# Editing a minibinder against a Stappiaceae surface antigen domain-containing protein

Target sequence: MLAACSPTASVKPDAQSNTVLTNQDQRLARGAFQNALEKSMSGKSVTWKNAATGASGSITPVKTWKTSAGVYCREYRERIRLASGQSQTNKGSACRSKGGTWQTA

Starting binder: MFTREQEIQLIKMMIIAAEESKNESEFRARLPVIYYKVTGDEDYTKEDEEKMLKLLKDFGYPPFQ

Structure prediction before any mutation:
Amino acid sequence: MLAACSPTASVKPDAQSNTVLTNQDQRLARGAFQNALEKSMSGKSVTWKNAATGASGSITPVKTWKTSAGVYCREYRERIRLASGQSQTNKGSACRSKGGTWQTA
Amino acid sequence: MFTREQEIQLIKMMIIAAEESKNESEFRARLPVIYYKVTGDEDYTKEDEEKMLKLLKDFGYPPFQ
């Protein structure tokens, strides 16, 4: 039996290489995230696509409110299509900093 | 009024948020998100912020001074 435990030996990169977002994918997604939360009307998506990997996604703001502490927040849906073709959907919230960026946790 | 379980989660998430934030402005914007995730309450007040920051200070981790 040859080397079966290394990522190279598995020859199944879908679990290691194309089932997660690359650093470039993540940069595109973060840009789309900020754009969507700052500029999109509720219900209007912003999309991104990495032509090099085939990964893509969208962010759709769905609700906006101002907290009693005076902070603007939005709920959003996120859809990710991985390079493998597998899709993921998420729901989250983010609030706007005084510096103009939307922060999630 | 936070339960003990909520206090633990708030502290853990606030430490991560402080380490990931570039400045106090970003950190403070993450607090209502953390509050909502831990309590389920969208109505984040100034009093809630003060309580959360006191928890973190009492734990010994005062971020950004």

Every structure here is computed rather than measured, and each binding outcome is a prediction drawn from a modeled interface.

## S25T/V33S/T45Y

Binder S25 hydrogen-bonds to the backbone of target K98 and G99. Binder V33, in helix 2, rests on target S93, A94, C95, T104 and A105, and binder T45 touches target S68. Does S25T/V33S/T45Y make the starting binder less sticky?

Prediction: Yes, much less sticky. No reliable pose emerges. Serine may fill valine's nonpolar niche poorly, though any of the edits could be responsible.

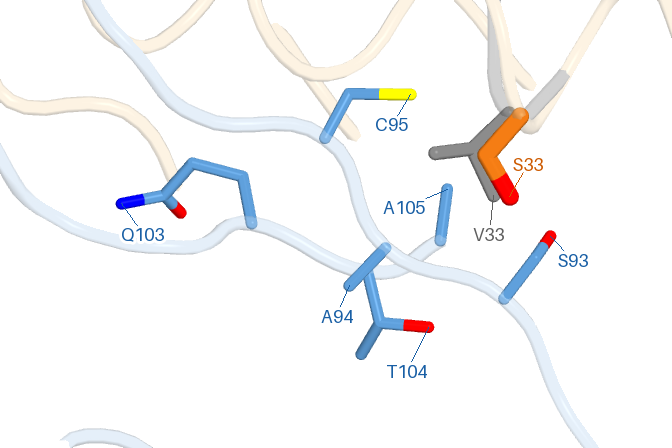
V33S overlaid on the earlier pose near target S93–C95 and Q103–A105, with the old side chain gray, the new orange and target residues blue. Dashes in these pictures mark polar contacts in a single prediction; the discussion ignores those that don't recur across predictions.

## S21A/V33P/Y44F

Binder S21 has no steady contact, unlike V33. The binder's loop residue Y44 lies against target T67 and A69 and pairs backbones with S68 and A69. Could S21A/V33P/Y44F weaken the interaction?

Prediction: Yes, probably severely. The binder's placement becomes uncertain. Proline lacks the amide hydrogen that helices rely on, making it a likelier culprit than Y44's lost hydroxyl.

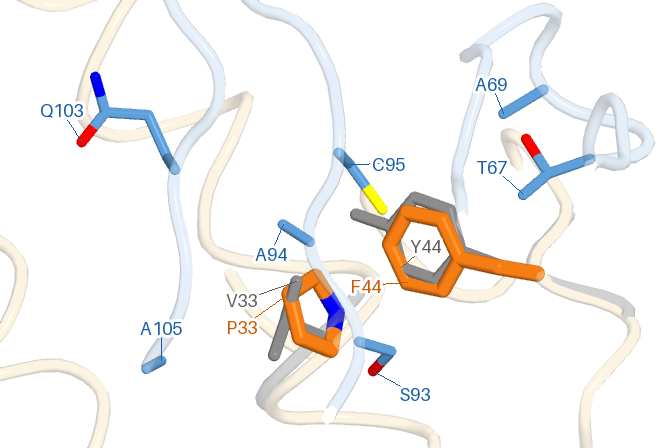
V33P and Y44F overlaid on the earlier pose near target T67, A69 and S93–C95.

## V33P/E42A/D43S

Besides V33, this design edits two binder loop residues. E42 forms a salt bridge with target K63 and contacts W65, while D43 hydrogen-bonds to target S68. In which direction does V33P/E42A/D43S push binding?

Prediction: Sharply downward. No dependable complex appears. Losing the salt bridge may compound a distorted helix.

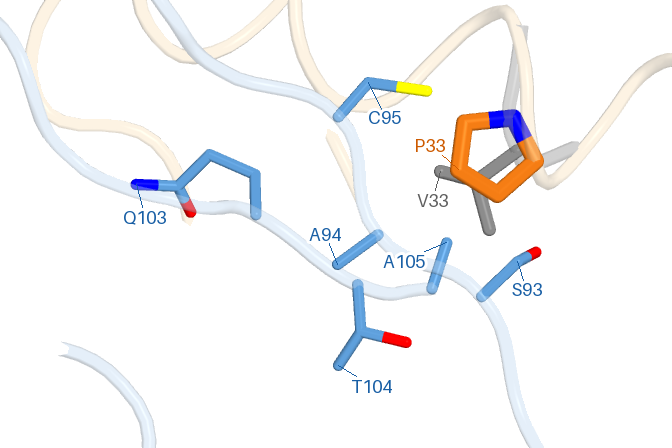
V33P overlaid on the earlier pose near target S93–C95 and Q103–A105.

## R30E/Y44L/T45S

Binder R30, in helix 2, hydrogen-bonds to and leans on target Q103. Binder Y44 and T45 meet the target's T67–A69 stretch. Does R30E/Y44L/T45S raise, lower or preserve binding?

Prediction: It lowers it greatly. The pose is unresolved. Glutamate cannot donate arginine's hydrogen bond and leucine lacks tyrosine's ring, so either might contribute.

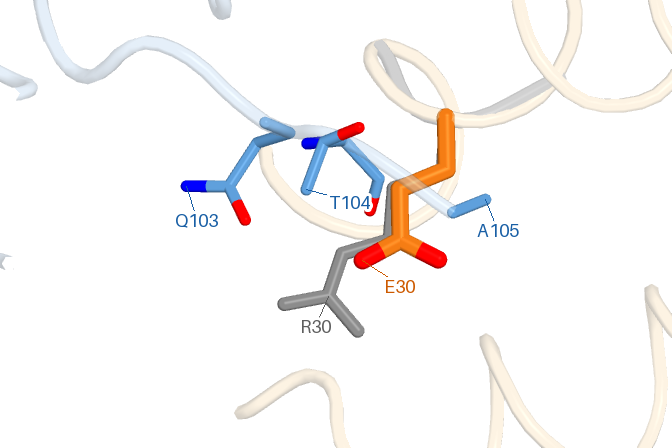
R30E overlaid on the earlier pose near target Q103–A105.

## N23D/R30K/K51R

Of these binder residues, only R30 has a steady partner, target Q103. With N23D/R30K/K51R, does the binder become less sticky?

Prediction: No, it becomes stickier. All three edits carry forward in the best design so far. Binder K30 gives up the hydrogen bond but lies against both target Q103 and A105, while binder D23 and R51 make no lasting contact. Lysine's slimmer tip may fit better, but no edit is tested alone.

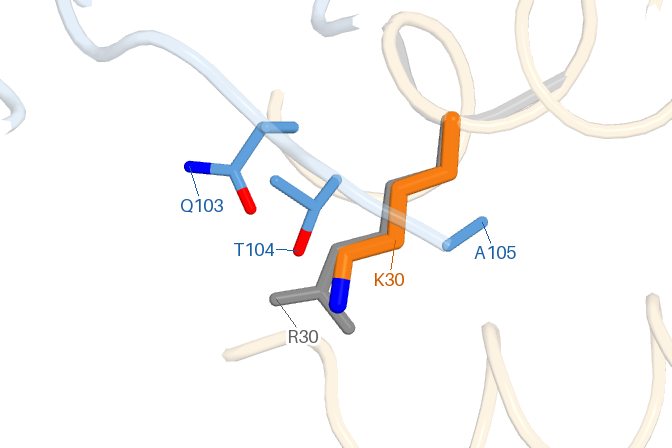
R30K beside target Q103–A105.

## A29S

Binder A29, in helix 2, nestles against target S97 and Q103. Could A29S weaken the interaction relative to the best design so far?

Prediction: Yes, it likely weakens it greatly. Serine keeps only target S97. Binder S25 loses both backbone partners and binder E26 leaves target Q103. New contacts, from binder V33 to target T104 and binder Y36 to target W65 and E75, do not compensate. The hydroxyl seems to crowd a tight spot and shift the helix.

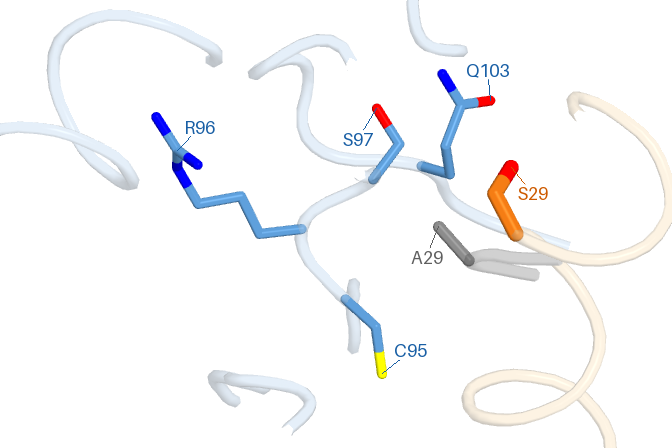
A29S beside target C95–S97 and Q103.

## V33L/E42D/Y44S

Binder V33 covers target S93–C95 and A105, binder E42 pairs with target K63, and binder Y44 meets target T67–A69. In which direction does V33L/E42D/Y44S push binding?

Prediction: Far downward. No convincing arrangement is found. Leucine may be too bulky, aspartate too short or serine too small.

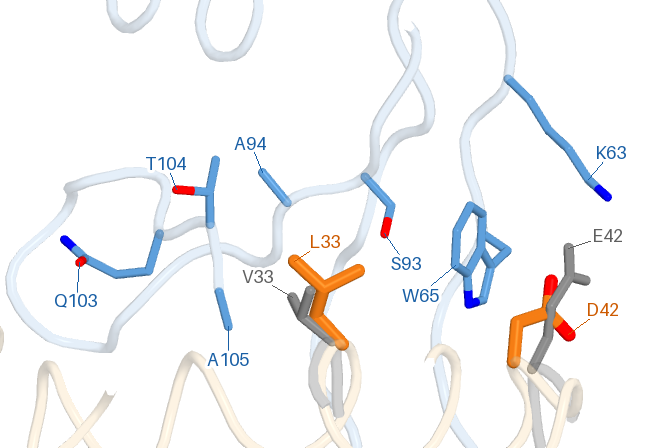
V33L and E42D overlaid on the earlier pose near target K63, W65, S93 and A105.

## E42K/Y44L/D48P

Binder E42 and Y44 hold the loop against target K63, W65 and T67–A69, while D48, in binder helix 3, has no regular partner. Does E42K/Y44L/D48P raise, lower or preserve binding?

Prediction: It lowers it steeply. The model cannot place the binder reliably. Lysine could repel target K63, and proline could disturb helix 3.

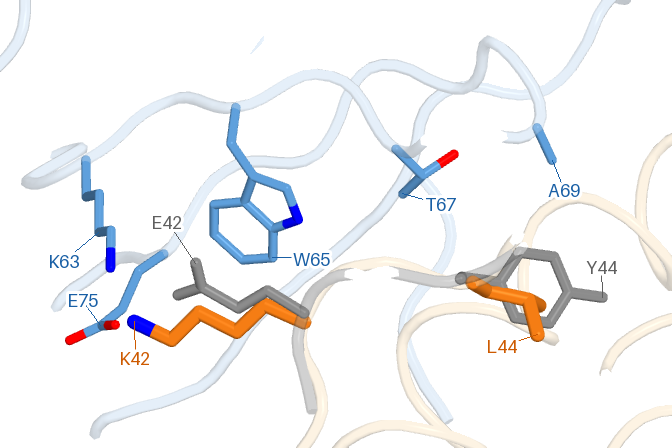
Y44L and E42K overlaid on the earlier pose near target K63, W65, T67 and A69.

## Y44L

Binder Y44 combines packing on target T67 and A69 with backbone hydrogen bonds to S68 and A69. Does Y44L alone make the binder less sticky?

Prediction: Yes, far less sticky. This edit suffices to unsettle the pose, so the earlier designs containing it say little about their other edits. Leucine has the same backbone groups, which suggests that tyrosine's side chain holds the loop in position.

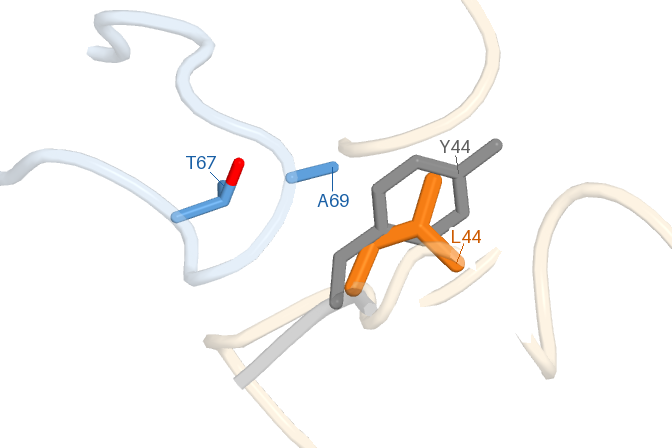
Y44L overlaid on the earlier pose near target T67 and A69.

## P32H/K37M/Y44K

In binder helix 2, P32 sits on target V71, C73 and C95, and K37 hydrogen-bonds to target A105's backbone. Binder Y44 adjoins target T67–A69. Could P32H/K37M/Y44K weaken the interaction?

Prediction: Yes, probably by a wide margin. No trustworthy pose results. Histidine may crowd a nonpolar patch, methionine cannot make lysine's hydrogen bond, and the tyrosine ring is gone again.

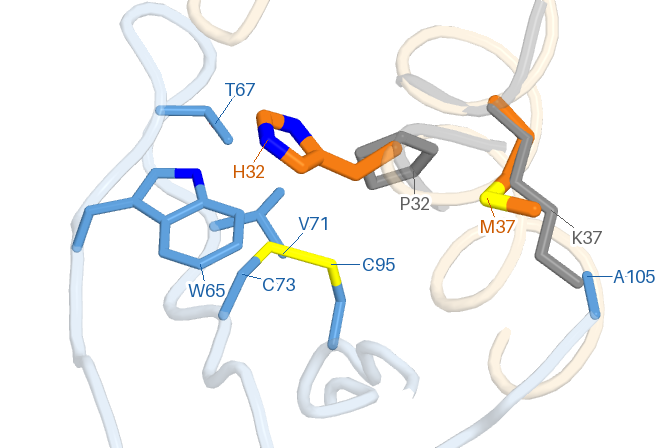
K37M and P32H overlaid on the earlier pose near target V71, C73, C95 and A105.

## S25D

Binder S25, early in helix 2, hydrogen-bonds to the backbone of target K98 and G99. In which direction does S25D push binding?

Prediction: Upward. The edit joins the best design so far. Aspartate keeps both bonds, adds one to target S97 and packs against S97 and K98. Binder Y36 also gains contact with target W65. A carboxylate probably suits this loop because it can accept several hydrogen bonds at once.

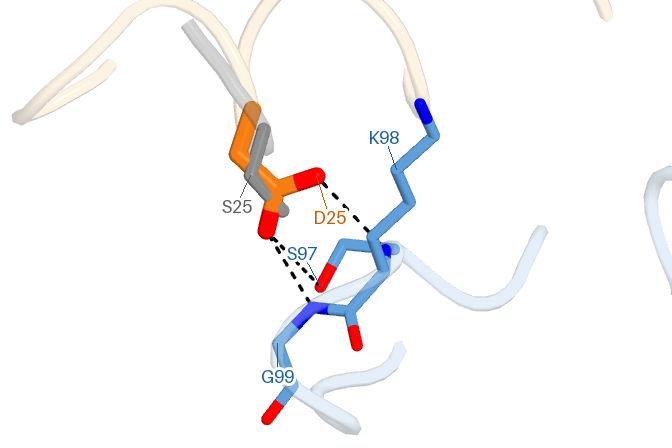
S25D beside target S97–G99.

## D25N/I34L/K46A

Binder D25 engages target S97–G99, binder I34 touches target A105, and K46, in binder helix 3, touches target A69. Does D25N/I34L/K46A raise, lower or preserve binding?

Prediction: It lowers it substantially. Binder L34 retains its contact, but N25 and A46 only graze their former partners. Trading an acceptor oxygen for a donor amide may break the network at position 25, though shortening K46 could also matter.

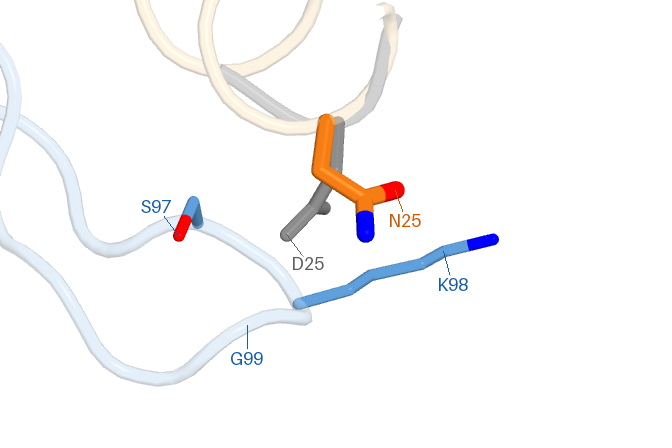
D25N beside target S97–G99.

## E42K/D43N/Y44L

These consecutive binder residues contact target K63 and W65, S68, and T67–A69, respectively. Does E42K/D43N/Y44L make the binder less sticky?

Prediction: Yes, much less sticky. The binding geometry is uncertain. Y44L could account for this by itself, masking the other edits.

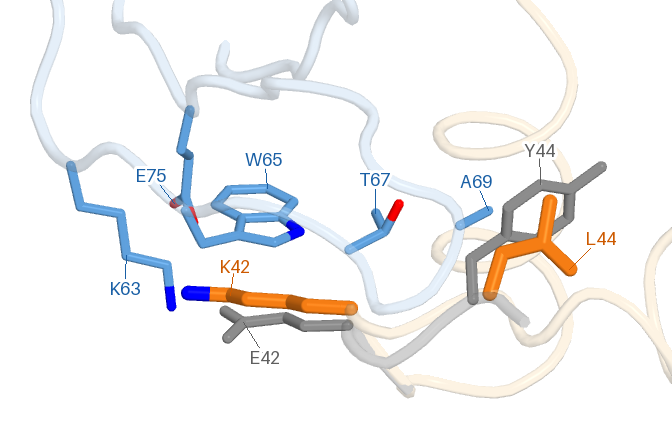
Y44L and E42K overlaid on the earlier pose near target K63, W65, T67 and A69.

## A29D

Binder A29 touches target S97 and Q103, one helical turn from binder D25. Could A29D weaken the interaction?

Prediction: Yes, it likely weakens it sharply. Aspartate gains a salt bridge with target K98 but leaves Q103, and binder D25 loses its hold on target S97 and the K98 backbone. Added contacts from binder V33 to target T104 and binder Y36 to target K63 fall short. As with serine, a larger, polar group appears to dislodge position 25.

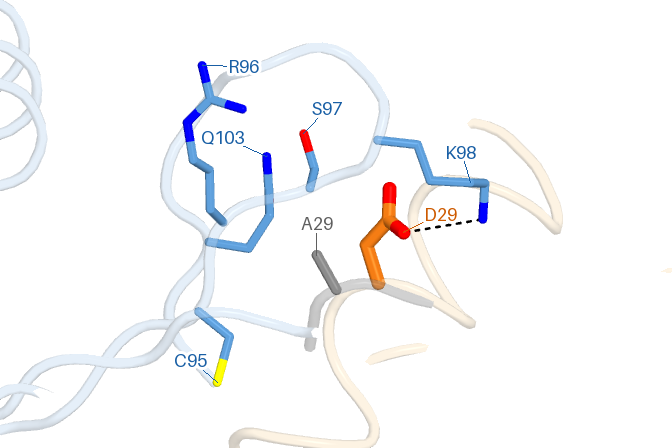
A29D beside target C95–K98 and Q103.

## E19R/E42K/D43N

E19, in binder helix 1, makes no steady contact. Binder E42 pairs with target K63, and binder D43 hydrogen-bonds to target S68. In which direction does E19R/E42K/D43N push binding?

Prediction: Steeply downward. The pose is unreliable even with binder Y44 intact. Repulsion between binder K42 and target K63 is plausible, but that edit is not isolated.

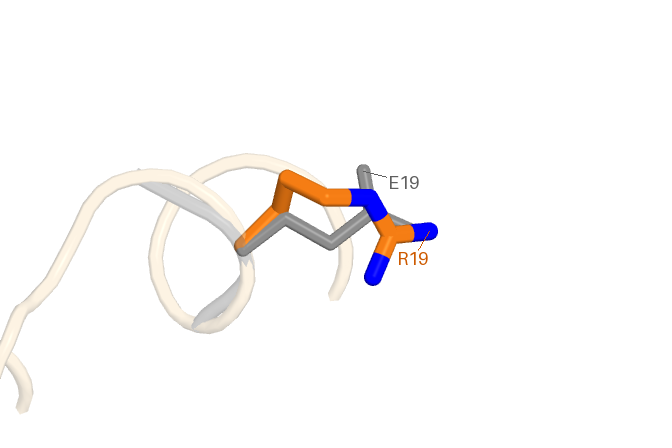
E19R overlaid on the earlier pose, with no target residue close enough to draw.

## A29Y/Y36N/E42M

Binder A29 abuts target S97 and Q103, Y36 in binder helix 2 rests on target W65 and S93, and binder E42 pairs with target K63. Does A29Y/Y36N/E42M raise, lower or preserve binding?

Prediction: It lowers it heavily. No well-defined complex forms in the model. Crowding at position 29, the lost ring and the lost charge could each contribute.

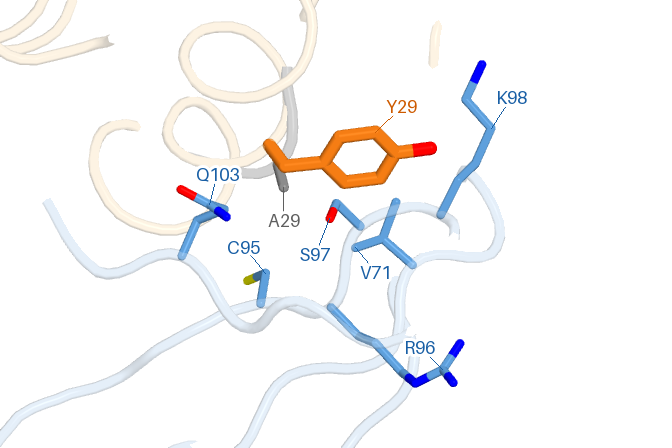
A29Y overlaid on the earlier pose near target C95–K98 and Q103.

## Y36R

Binder Y36 lies against target W65 and S93. With Y36R, does the binder become less sticky?

Prediction: Yes, far less sticky. This single edit leaves the placement in doubt. Arginine can stack on tryptophan, but here it may reproduce tyrosine's fit poorly and bring positive charge near target K63.

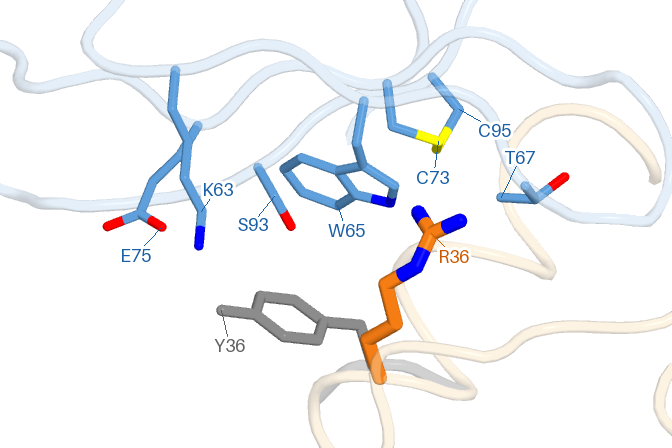
Y36R overlaid on the earlier pose near target K63, W65, E75 and S93.

## What this target wants

The best design overall carries N23D/S25D/R30K/K51R and is predicted to bind far better than the start, with a confidently modeled interface.

Final binder: MFTREQEIQLIKMMIIAAEESKDEDEFRAKLPVIYYKVTGDEDYTKEDEERMLKLLKDFGYPPFQ

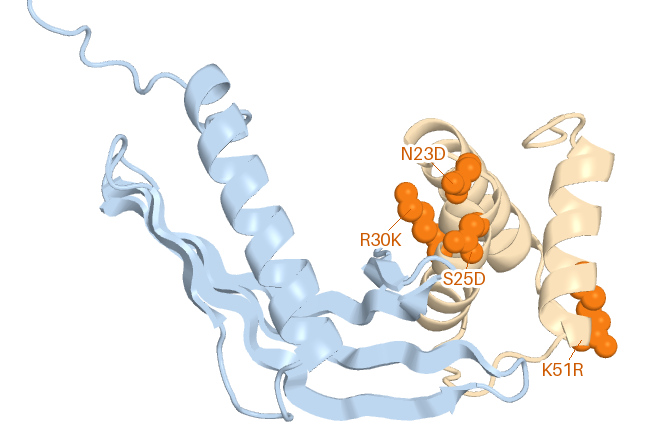
The final complex, with the target pale blue, the binder pale orange and side chains that differ from the start as orange spheres.

The predictions favor an interface carried by binder helix 2 and the following loop. Single edits support aspartate at 25 for the target's S97–G99 loop, small nonpolar alanine at 29, and tyrosines at 36 and 44 against target W65 and T67–A69.

With evidence only from combined edits, they also favor lysine at 30, compact nonpolar P32 and V33 over target C95, K37 for target A105's backbone, and acidic E42 and D43 facing target K63 and S68.

They argue against enlarging position 29, replacing either tyrosine ring and, more tentatively, placing proline at 33 or positive charge at 42. A new hydrogen bond or salt bridge is not expected to help if it costs position 25 its grip.